Target: bacterial acyl carrier protein

Target sequence: MSDVAERVKKIVHDHLGVDEAKVVENASFIDDLGADSLDTVELVMAFEEEFGIEIPDDAAEKILTIKDAVTFIESQQ

Starting binder: SVRETVRFAVRIFQLARRLFGGLASSDEIEDAVLEHVKRKLRQALGPAAAEMIREVERLFREAAAEIKAQ

Folding the sequences together gives this model.
């Protein structure tokens, strides 16, 4: 439990409706998981809510993969 | 709930304007956000979403107009 990566993957699976097998850390939201620009905005907001953090615009622009999200969130803990 | 969905849509609208305002007009972003939210509601609630969609659309359009007027 309590693994940031597992919680991020669940959010991505739930919001994008993608097969769990595709939800791997190096997967690009847009290139690999079929997200559009608003999907990525939604994901950022979902991460903020789940983890109780704020993600600045500059950081949000750099969150392109699941690993990017996990790395940022862990830096805020 | 309708209020929570509208607040969610407004937050997406404001963030999208900050991130994409150089690429798309606020009117285009408003329309895209509304269609995104409608799609999510239909996926979650199916045909039962229709009434909620009408209320969310009305309230979101009002909030977006206020934000654009600032």
């Amino acid at each position: 439990m309590s693994d940031v990566a597992e919680r991020v993957k669940k959010i991505v699976h739930d919001h994008l409706g993608v097969d769990e097998a595709k939800v791997v850390e190096n997967a690009s939201f847009i290139d690999d998981l079929g997200a559009d620009s608003l999907d990525t905005v939604e994901l950022v907001m979902a991460f903020e809510e789940e983890f109780g953090i704020e993600i600045p615009d500059d950081a949000a622009e750099k969150i392109l993969t699941i690993k990017d999200a996990v790395t940022f969130i862990e830096s805020q803990q | 709930s309708v209020r929570e969905t509208v607040r969610f849509a407004v937050r997406i609208f404001q963030l999208a304007r900050r991130l994409f305002g150089g690429l798309a007009s606020s009117d285009e972003i408003e329309d895209a956000v509304l269609e995104h939210v409608k799609r999510k509601l239909r996926q979650a609630l199916g045909p039962a979403a229709a009434e909620m969609i009408r209320e969310v659309e009305r309230l979101f359009r009002e909030a977006a107009a206020e934000i654009k007027a600032q």

All structures and binding outcomes here were computed, not measured.

## Mutant 1: I12V and L19F

For I12V with L19F, the model expected weaker binding than for the starting design, which remained the parent (the best design so far). On binder helix 1, Ile12 had packed against target Val41 and Met45, and the shorter valine reached only Met45. Phe19 kept the leucine's contacts with target Asp57 and Glu61 and added Ala60. Lost hydrophobic contact may have outweighed that gain, but the substitutions were not tested separately.

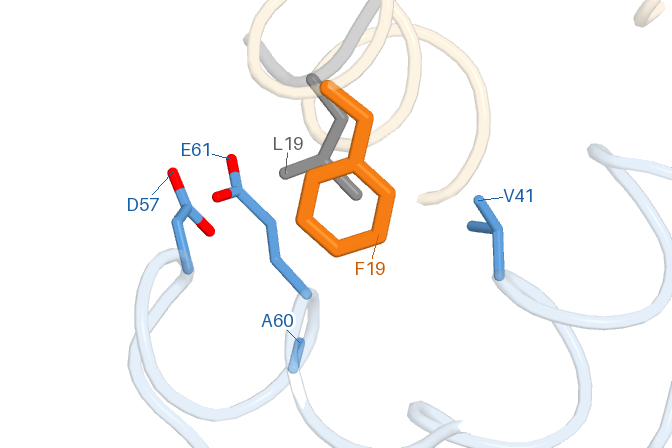
L19F near target Val41, Asp57, Ala60 and Glu61, with the old side chain gray, the new one orange and target residues blue. Each close-up shows one of several predicted models, with close polar atoms joined by dashes; only those that persist from model to model count as bonds in the text.

## Mutant 2: L19I and R39W

The mutant with L19I and R39W was predicted to bind far worse and was dropped. It could not be placed reliably on the target. Isoleucine changed the shape of the side chain lying against target Asp57 and Glu61, while tryptophan removed a helix 2 salt bridge to target Asp39. Either could have been responsible.

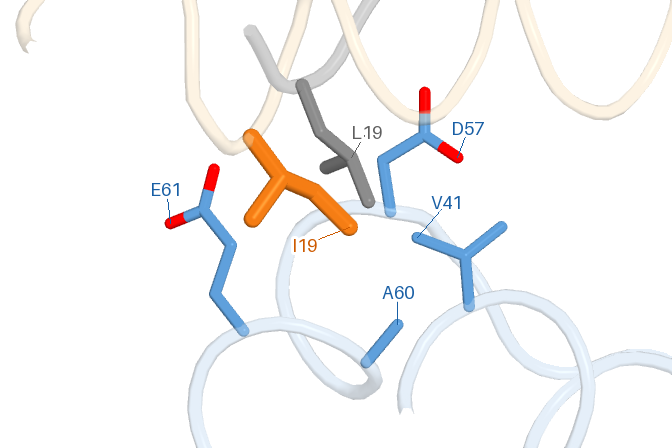
L19I with target Val41, Asp57, Ala60 and Glu61.

## Mutant 3: F8L and R18E

Evaluated together, F8L and R18E gave much weaker predicted binding, with no dependable pose. In the parent, which was kept, Phe8 covered target Glu42 and Met45, and Arg18 paired with target Asp57. Leucine offered less surface than the ring, and glutamate would be expected to repel the aspartate.

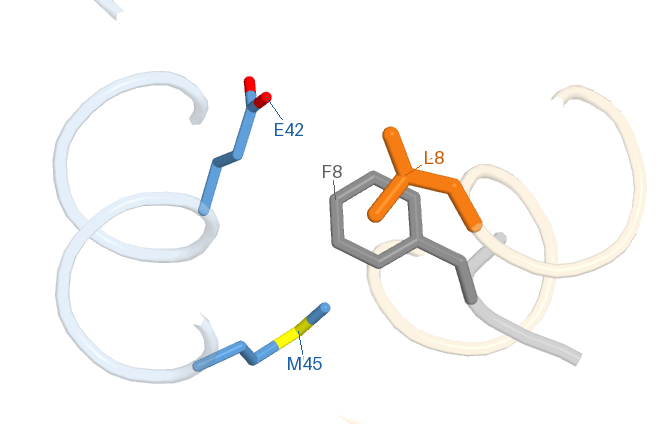
F8L beside target Glu42 and Met45.

## Mutant 4: F8L and F20D

With F8L and F20D, the binder held the target far less firmly in the model and was discarded. Its position on the target was uncertain. Besides shrinking binder residue 8, this pair replaced the ring resting on target Ser37 and Val41 with a carboxylate, probably a poor neighbor for valine. Since F8L never appeared alone, its own cost stayed unknown.

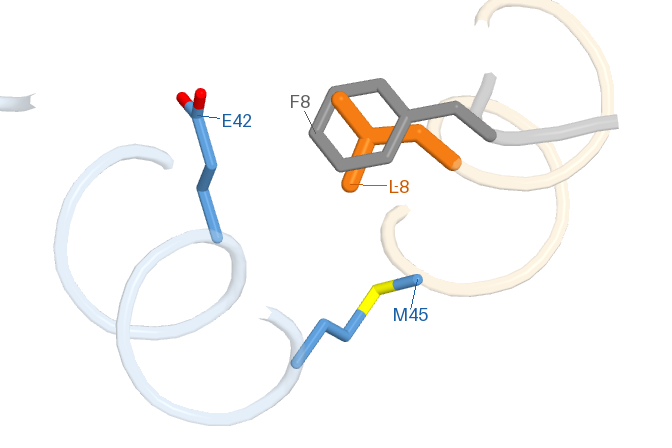
F8L and target residues Glu42 and Met45.

## Mutant 5: E57R

Following E57R, the target was predicted to be bound about as well as by the parent, and the substitution was not kept. Binder residue 57, on helix 3, made no lasting target contact as either glutamate or arginine. Positive charge this far away apparently did little, even against an acidic target.

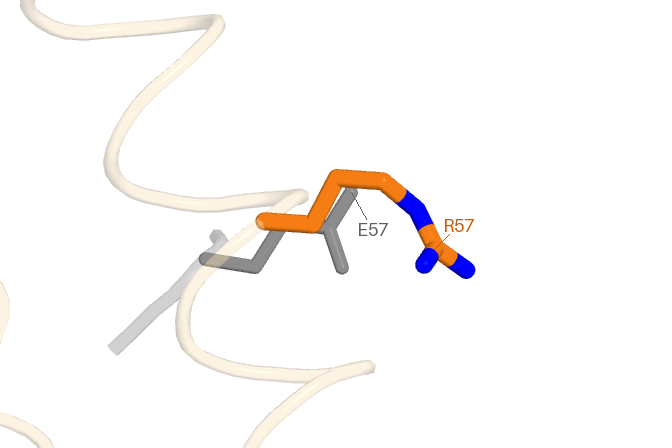
E57R, with no target residue close enough to draw.

## Mutant 6: A32F and K40E

Carrying A32F and K40E, the binder formed a far weaker predicted interaction, and the parent stood. No trustworthy pose emerged. On binder helix 2, Ala32 had only grazed target Leu38, whereas Lys40 had bridged to target Asp39 and Glu42 and hydrogen-bonded to the backbone of target His15. Reversing that charge probably brought repulsion, though the bulky phenylalanine may also have interfered.

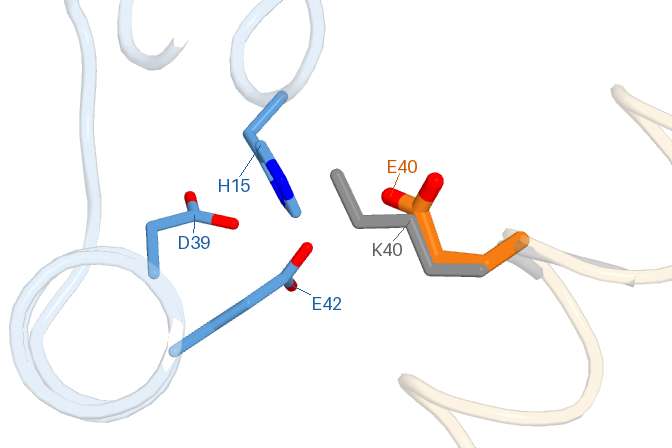
K40E laid onto the parent's pose, with target His15, Asp39 and Glu42.

## Mutant 7: A16K and L19I

For A16K with L19I, the model expected binding to fall sharply, and neither was retained. The complex was too uncertain to read contacts from. Binder Ala16 had sat at the edge of target Leu38, where a long, charged lysine might fit badly. L19I again altered the residue facing target Asp57 and Glu61, so the blame could not be assigned.

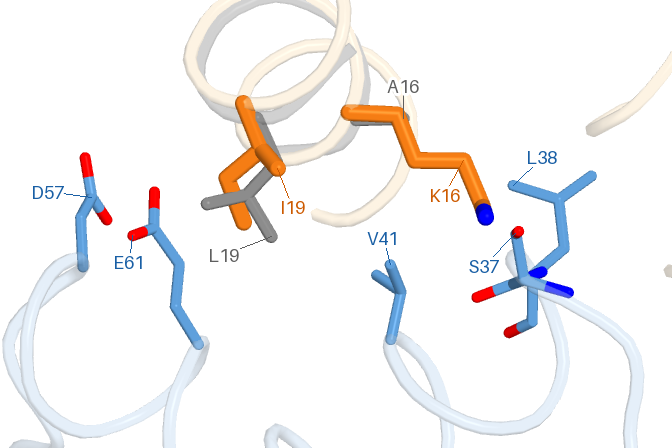
L19I and A16K laid onto the parent's pose, with target Ser37, Leu38, Val41, Asp57 and Glu61.

## Mutant 8: L15R

The L15R mutant was predicted to bind better and became the new parent. Binder Leu15 had simply packed against target Val41. Arginine preserved that contact, formed salt bridges with target Glu48 and Asp57, and hydrogen-bonded to the backbone of target Ile55. It seemed to suit a site where a hydrophobic patch borders acidic groups, offering a nonpolar stem to one and a charged tip to the other.

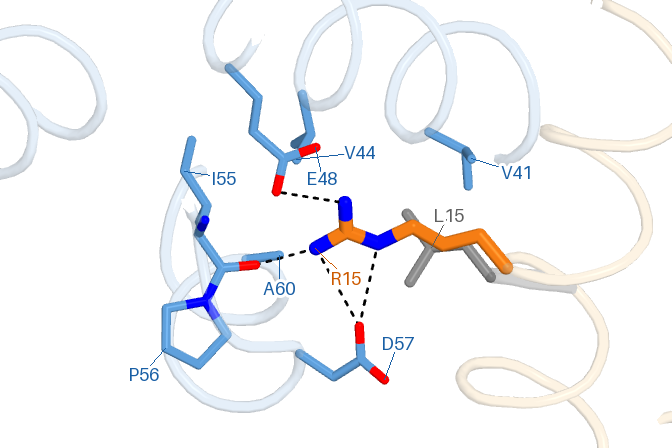
L15R among target Val41, Val44, Glu48, Ile55 and Asp57.

## Mutant 9: I12E and R15Y

Evaluated as a pair, I12E and R15Y bound far more weakly than the parent in the prediction and were rejected. The model found no convincing arrangement. Glutamate put a charge where binder Ile12 had touched target Met45, and tyrosine could not replace Arg15's salt bridges to target Glu48 and Asp57. Both plausibly hurt.

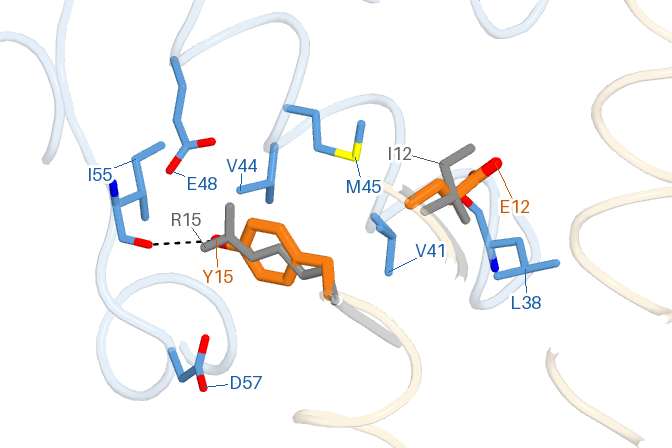
R15Y and I12E with target Val41, Met45, Glu48, Ile55 and Asp57.

## Mutant 10: I12Q and L19K

With I12Q and L19K, the modelled hold on the target was much looser, so the parent stayed. Lysine might have seemed a natural partner for target Asp57 and Glu61, but no reliable pose supported such a pairing. Losing the leucine's packing there, or setting polar glutamine against target Met45, may have cost more than the charge could return.

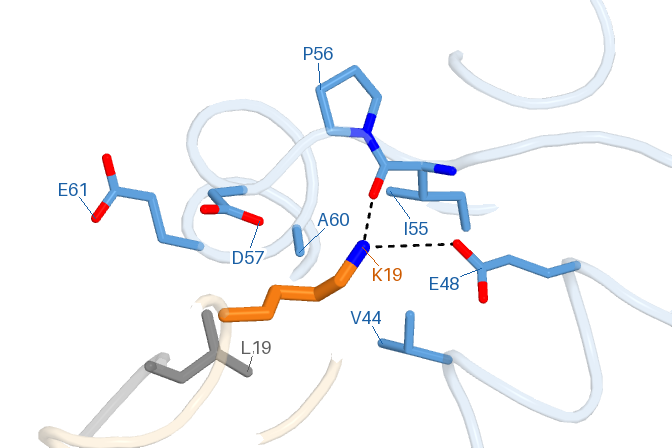
L19K near target Ile55, Asp57, Ala60 and Glu61.

## Mutant 11: H36R

Following H36R, predicted binding was worse than the parent's, and histidine was kept. Binder His36 had packed on target Leu38 and Asp39 and hydrogen-bonded to target Glu42. Arginine still touched Leu38 and bridged to target Asp36, Asp39 and Glu42, with small packing gains on helix 1. However, binder Arg39 lost its bridge to target Asp36, and binder Lys40 lost its bonds to target His15 and Asp39. The new arginine seemed to compete with its neighbors.

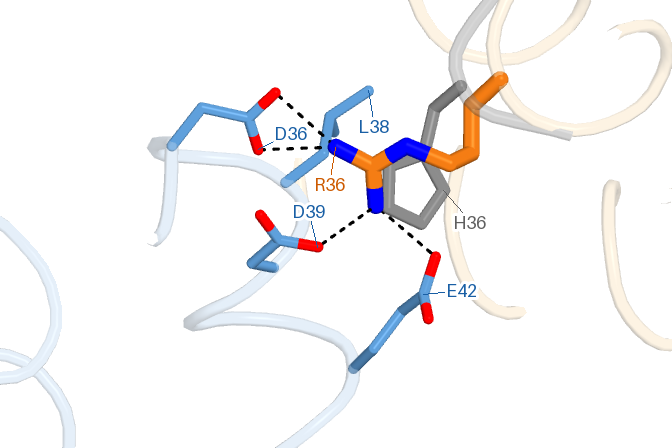
H36R with target Asp36, Leu38, Asp39 and Glu42.

## Mutant 12: R15K and A32L

Carrying R15K and A32L, the binder made a weaker predicted interaction and did not replace the parent. Lys15 retained the arginine's contacts with target Val41, Ile55 and Asp57 but missed Glu48. Binder Leu32, like the alanine, only brushed target Leu38. The likelier cause was that lysine's compact tip could not span both acids, although A32L was not isolated.

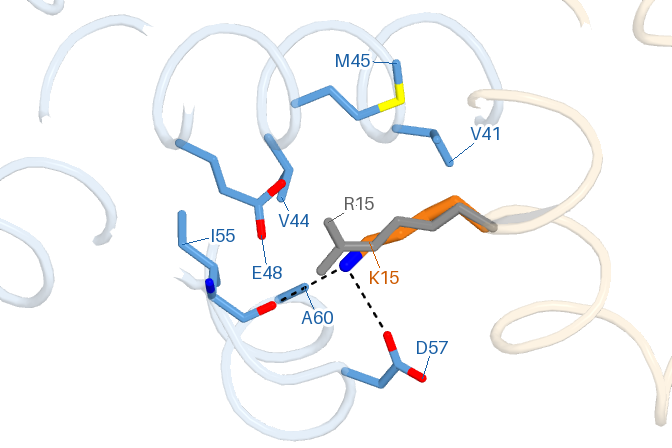
R15K with target Val41, Glu48, Ile55 and Asp57.

## Mutant 13: F20I and R39A

For F20I with R39A, the model expected a large drop in binding, and the mutant was set aside. Binder Ile20 touched target Ser37 but no longer Val41, and Ala39 gave up the arginine's bridge to target Asp36. Binder Lys40 also lost target Asp39. New packing by binder Arg15, Leu19 and His36 apparently did not compensate.

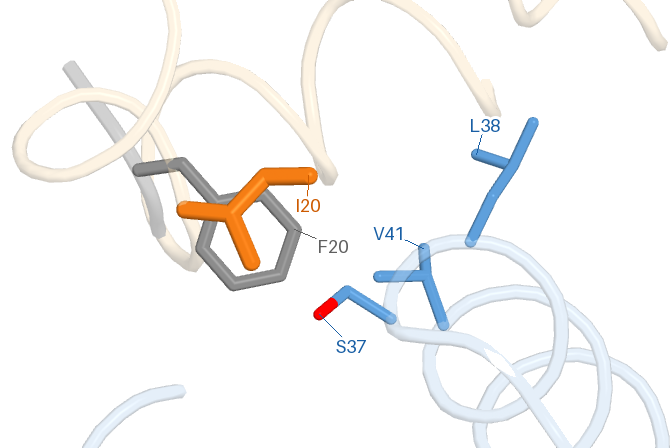
F20I beside target Ser37, Leu38 and Val41.

## Mutant 14: E4R

The E4R mutant was predicted to bind about the same, leaving the parent unchanged. Near the start of binder helix 1, neither glutamate nor arginine made steady contact with the target, which probably explains why the charge reversal mattered so little.

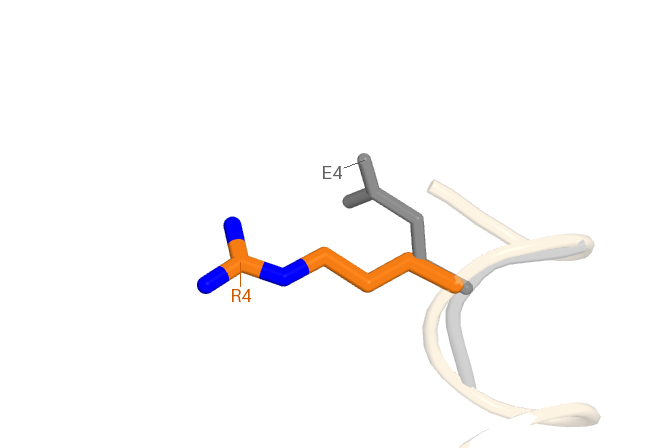
E4R, with no target residue near enough to show.

## Mutant 15: E4R and I12M

Evaluated together, E4R and I12M gave stronger predicted binding, and both were carried forward. Binder Arg4 again stayed clear of the target. Where the parent's Ile12 had touched only target Met45, Met12 packed against Leu38, Val41, Glu42 and Met45, and binder Arg11 gained a salt bridge to target Glu48. Because E4R alone had been neutral, methionine probably earned the credit, its long, flexible chain filling the hydrophobic surface more fully.

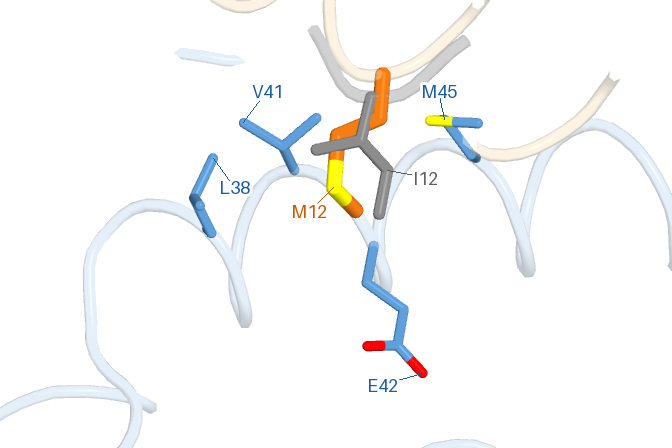
I12M against target Leu38, Val41, Glu42 and Met45.

## Mutant 16: R15M and L19S

With R15M and L19S, the binder was predicted to hold the target far less firmly and was dropped. Met15 packed on target Val41, Val44 and Met45 but lacked the arginine's salt bridges and backbone hydrogen bond. Ser19 lost the leucine's contacts with target Asp57 and Glu61, and binder Met12 slipped off Val41. The extra hydrophobic contact appeared unable to offset these combined losses.

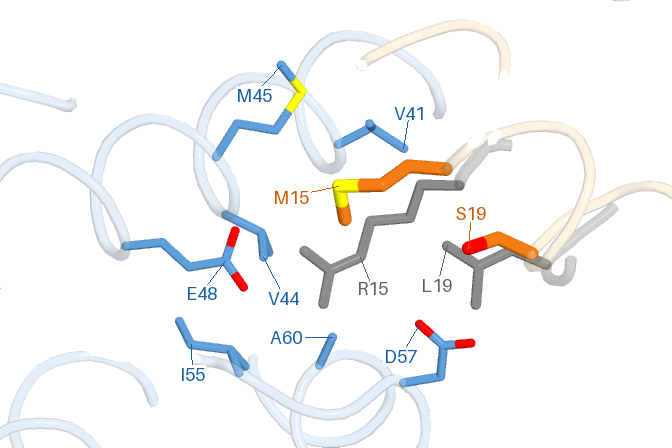
R15M and L19S with target Val41, Val44, Met45, Glu48 and Asp57.

## Mutant 17: H36R

Following H36R, now on the Met12 parent, predicted binding was again worse, and histidine stayed. Arginine once more bridged to target Asp36, Asp39 and Glu42, while binder Met12 lost target Val41. As before, binder Lys40 lost its hydrogen bond to the target His15 backbone, suggesting that the longer side chain disturbed the surrounding fit.

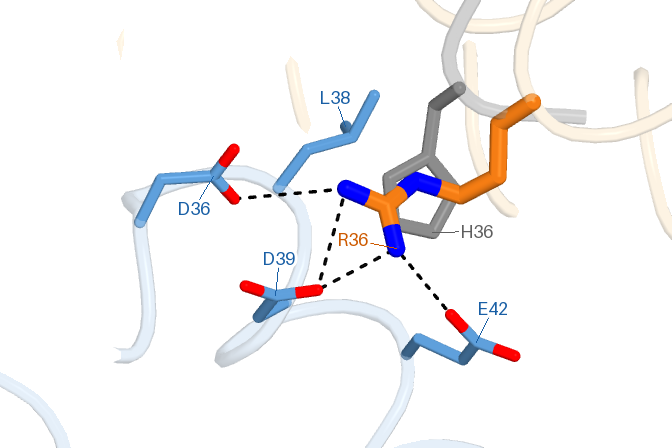
H36R alongside target Asp36, Leu38, Asp39 and Glu42.

## Mutant 18: V33M and H36M

Carrying V33M and H36M, the binder formed a much weaker modelled interaction, and the parent was retained. On helix 2, Met33 packed on target Leu38 as valine had. Met36 touched target Leu38, Asp39 and Glu42 but could not reproduce the histidine's hydrogen bond to Glu42, against which binder Lys40 now also packed. Covering that carboxylate with nonpolar atoms may have been costly, though V33M could have contributed.

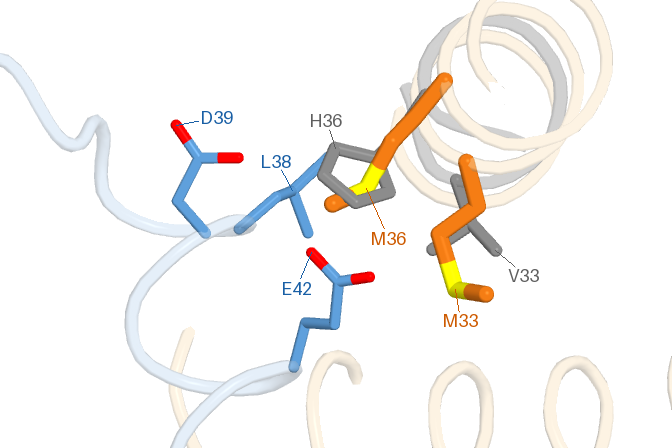
H36M and V33M with target Leu38, Asp39 and Glu42.

## Mutant 19: R11D and R42E

For R11D with R42E, the model expected binding to rise, and both were kept. Binder Arg11 had packed on target Met45 and bridged to target Glu48, whereas Asp11 scarcely reached Met45. Binder residue 42, on helix 2, had no steady target contact before or after. The contacts did not explain this gain.

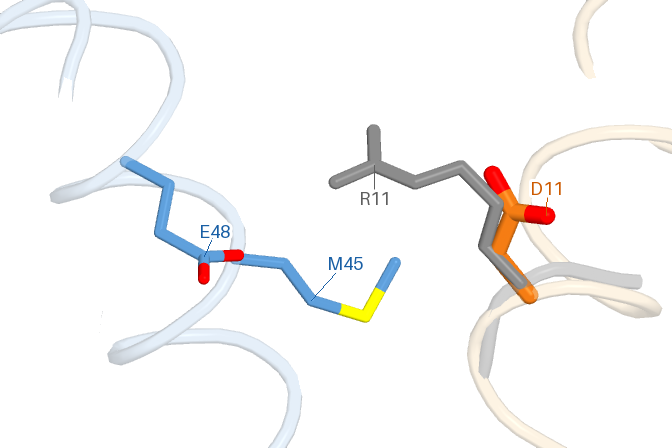
R11D near target Met45 and Glu48.

## Final design

Mutant 19 was the best design overall, combining E4R, R11D, I12M, L15R and R42E. It had a confidently modelled interface and was predicted to bind far better than the starting design.

Final sequence: SVRRTVRFAVDMFQRARRLFGGLASSDEIEDAVLEHVKRKLEQALGPAAAEMIREVERLFREAAAEIKAQ

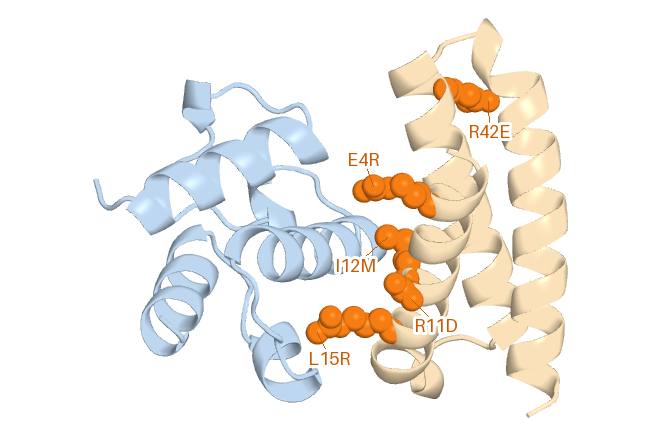
The final complex, with the target pale blue, the binder pale orange and side chains that differ from the start as orange spheres.

## What the target wants

The predictions favored hydrophobic cover for target Leu38, Val41 and Met45, supplied by binder Phe8, Met12, Phe20 and Val33. The clearest gains came from methionine at binder position 12, spreading across that patch, and arginine at 15, reaching past it to target Glu48, Asp57 and the Ile55 backbone.

Around the patch, they favored binder Arg18 opposite target Asp57, Leu19 against target Asp57 and Glu61, and His36 and Lys40 bonding to target Glu42, with Lys40 also reaching the target His15 backbone. Support for keeping Phe8, Arg18, Leu19, Phe20, Val33 and Lys40 came only from their contacts and from paired substitutions.

The predictions argued against smaller or polar side chains over the hydrophobic patch, acids at binder positions 18 and 40, and arginine at 36. Positive charge was no general remedy for this acidic target: it changed little at binder positions 4 and 57, and the best design gave up two arginines. It was favored where it added specific contacts without displacing existing ones.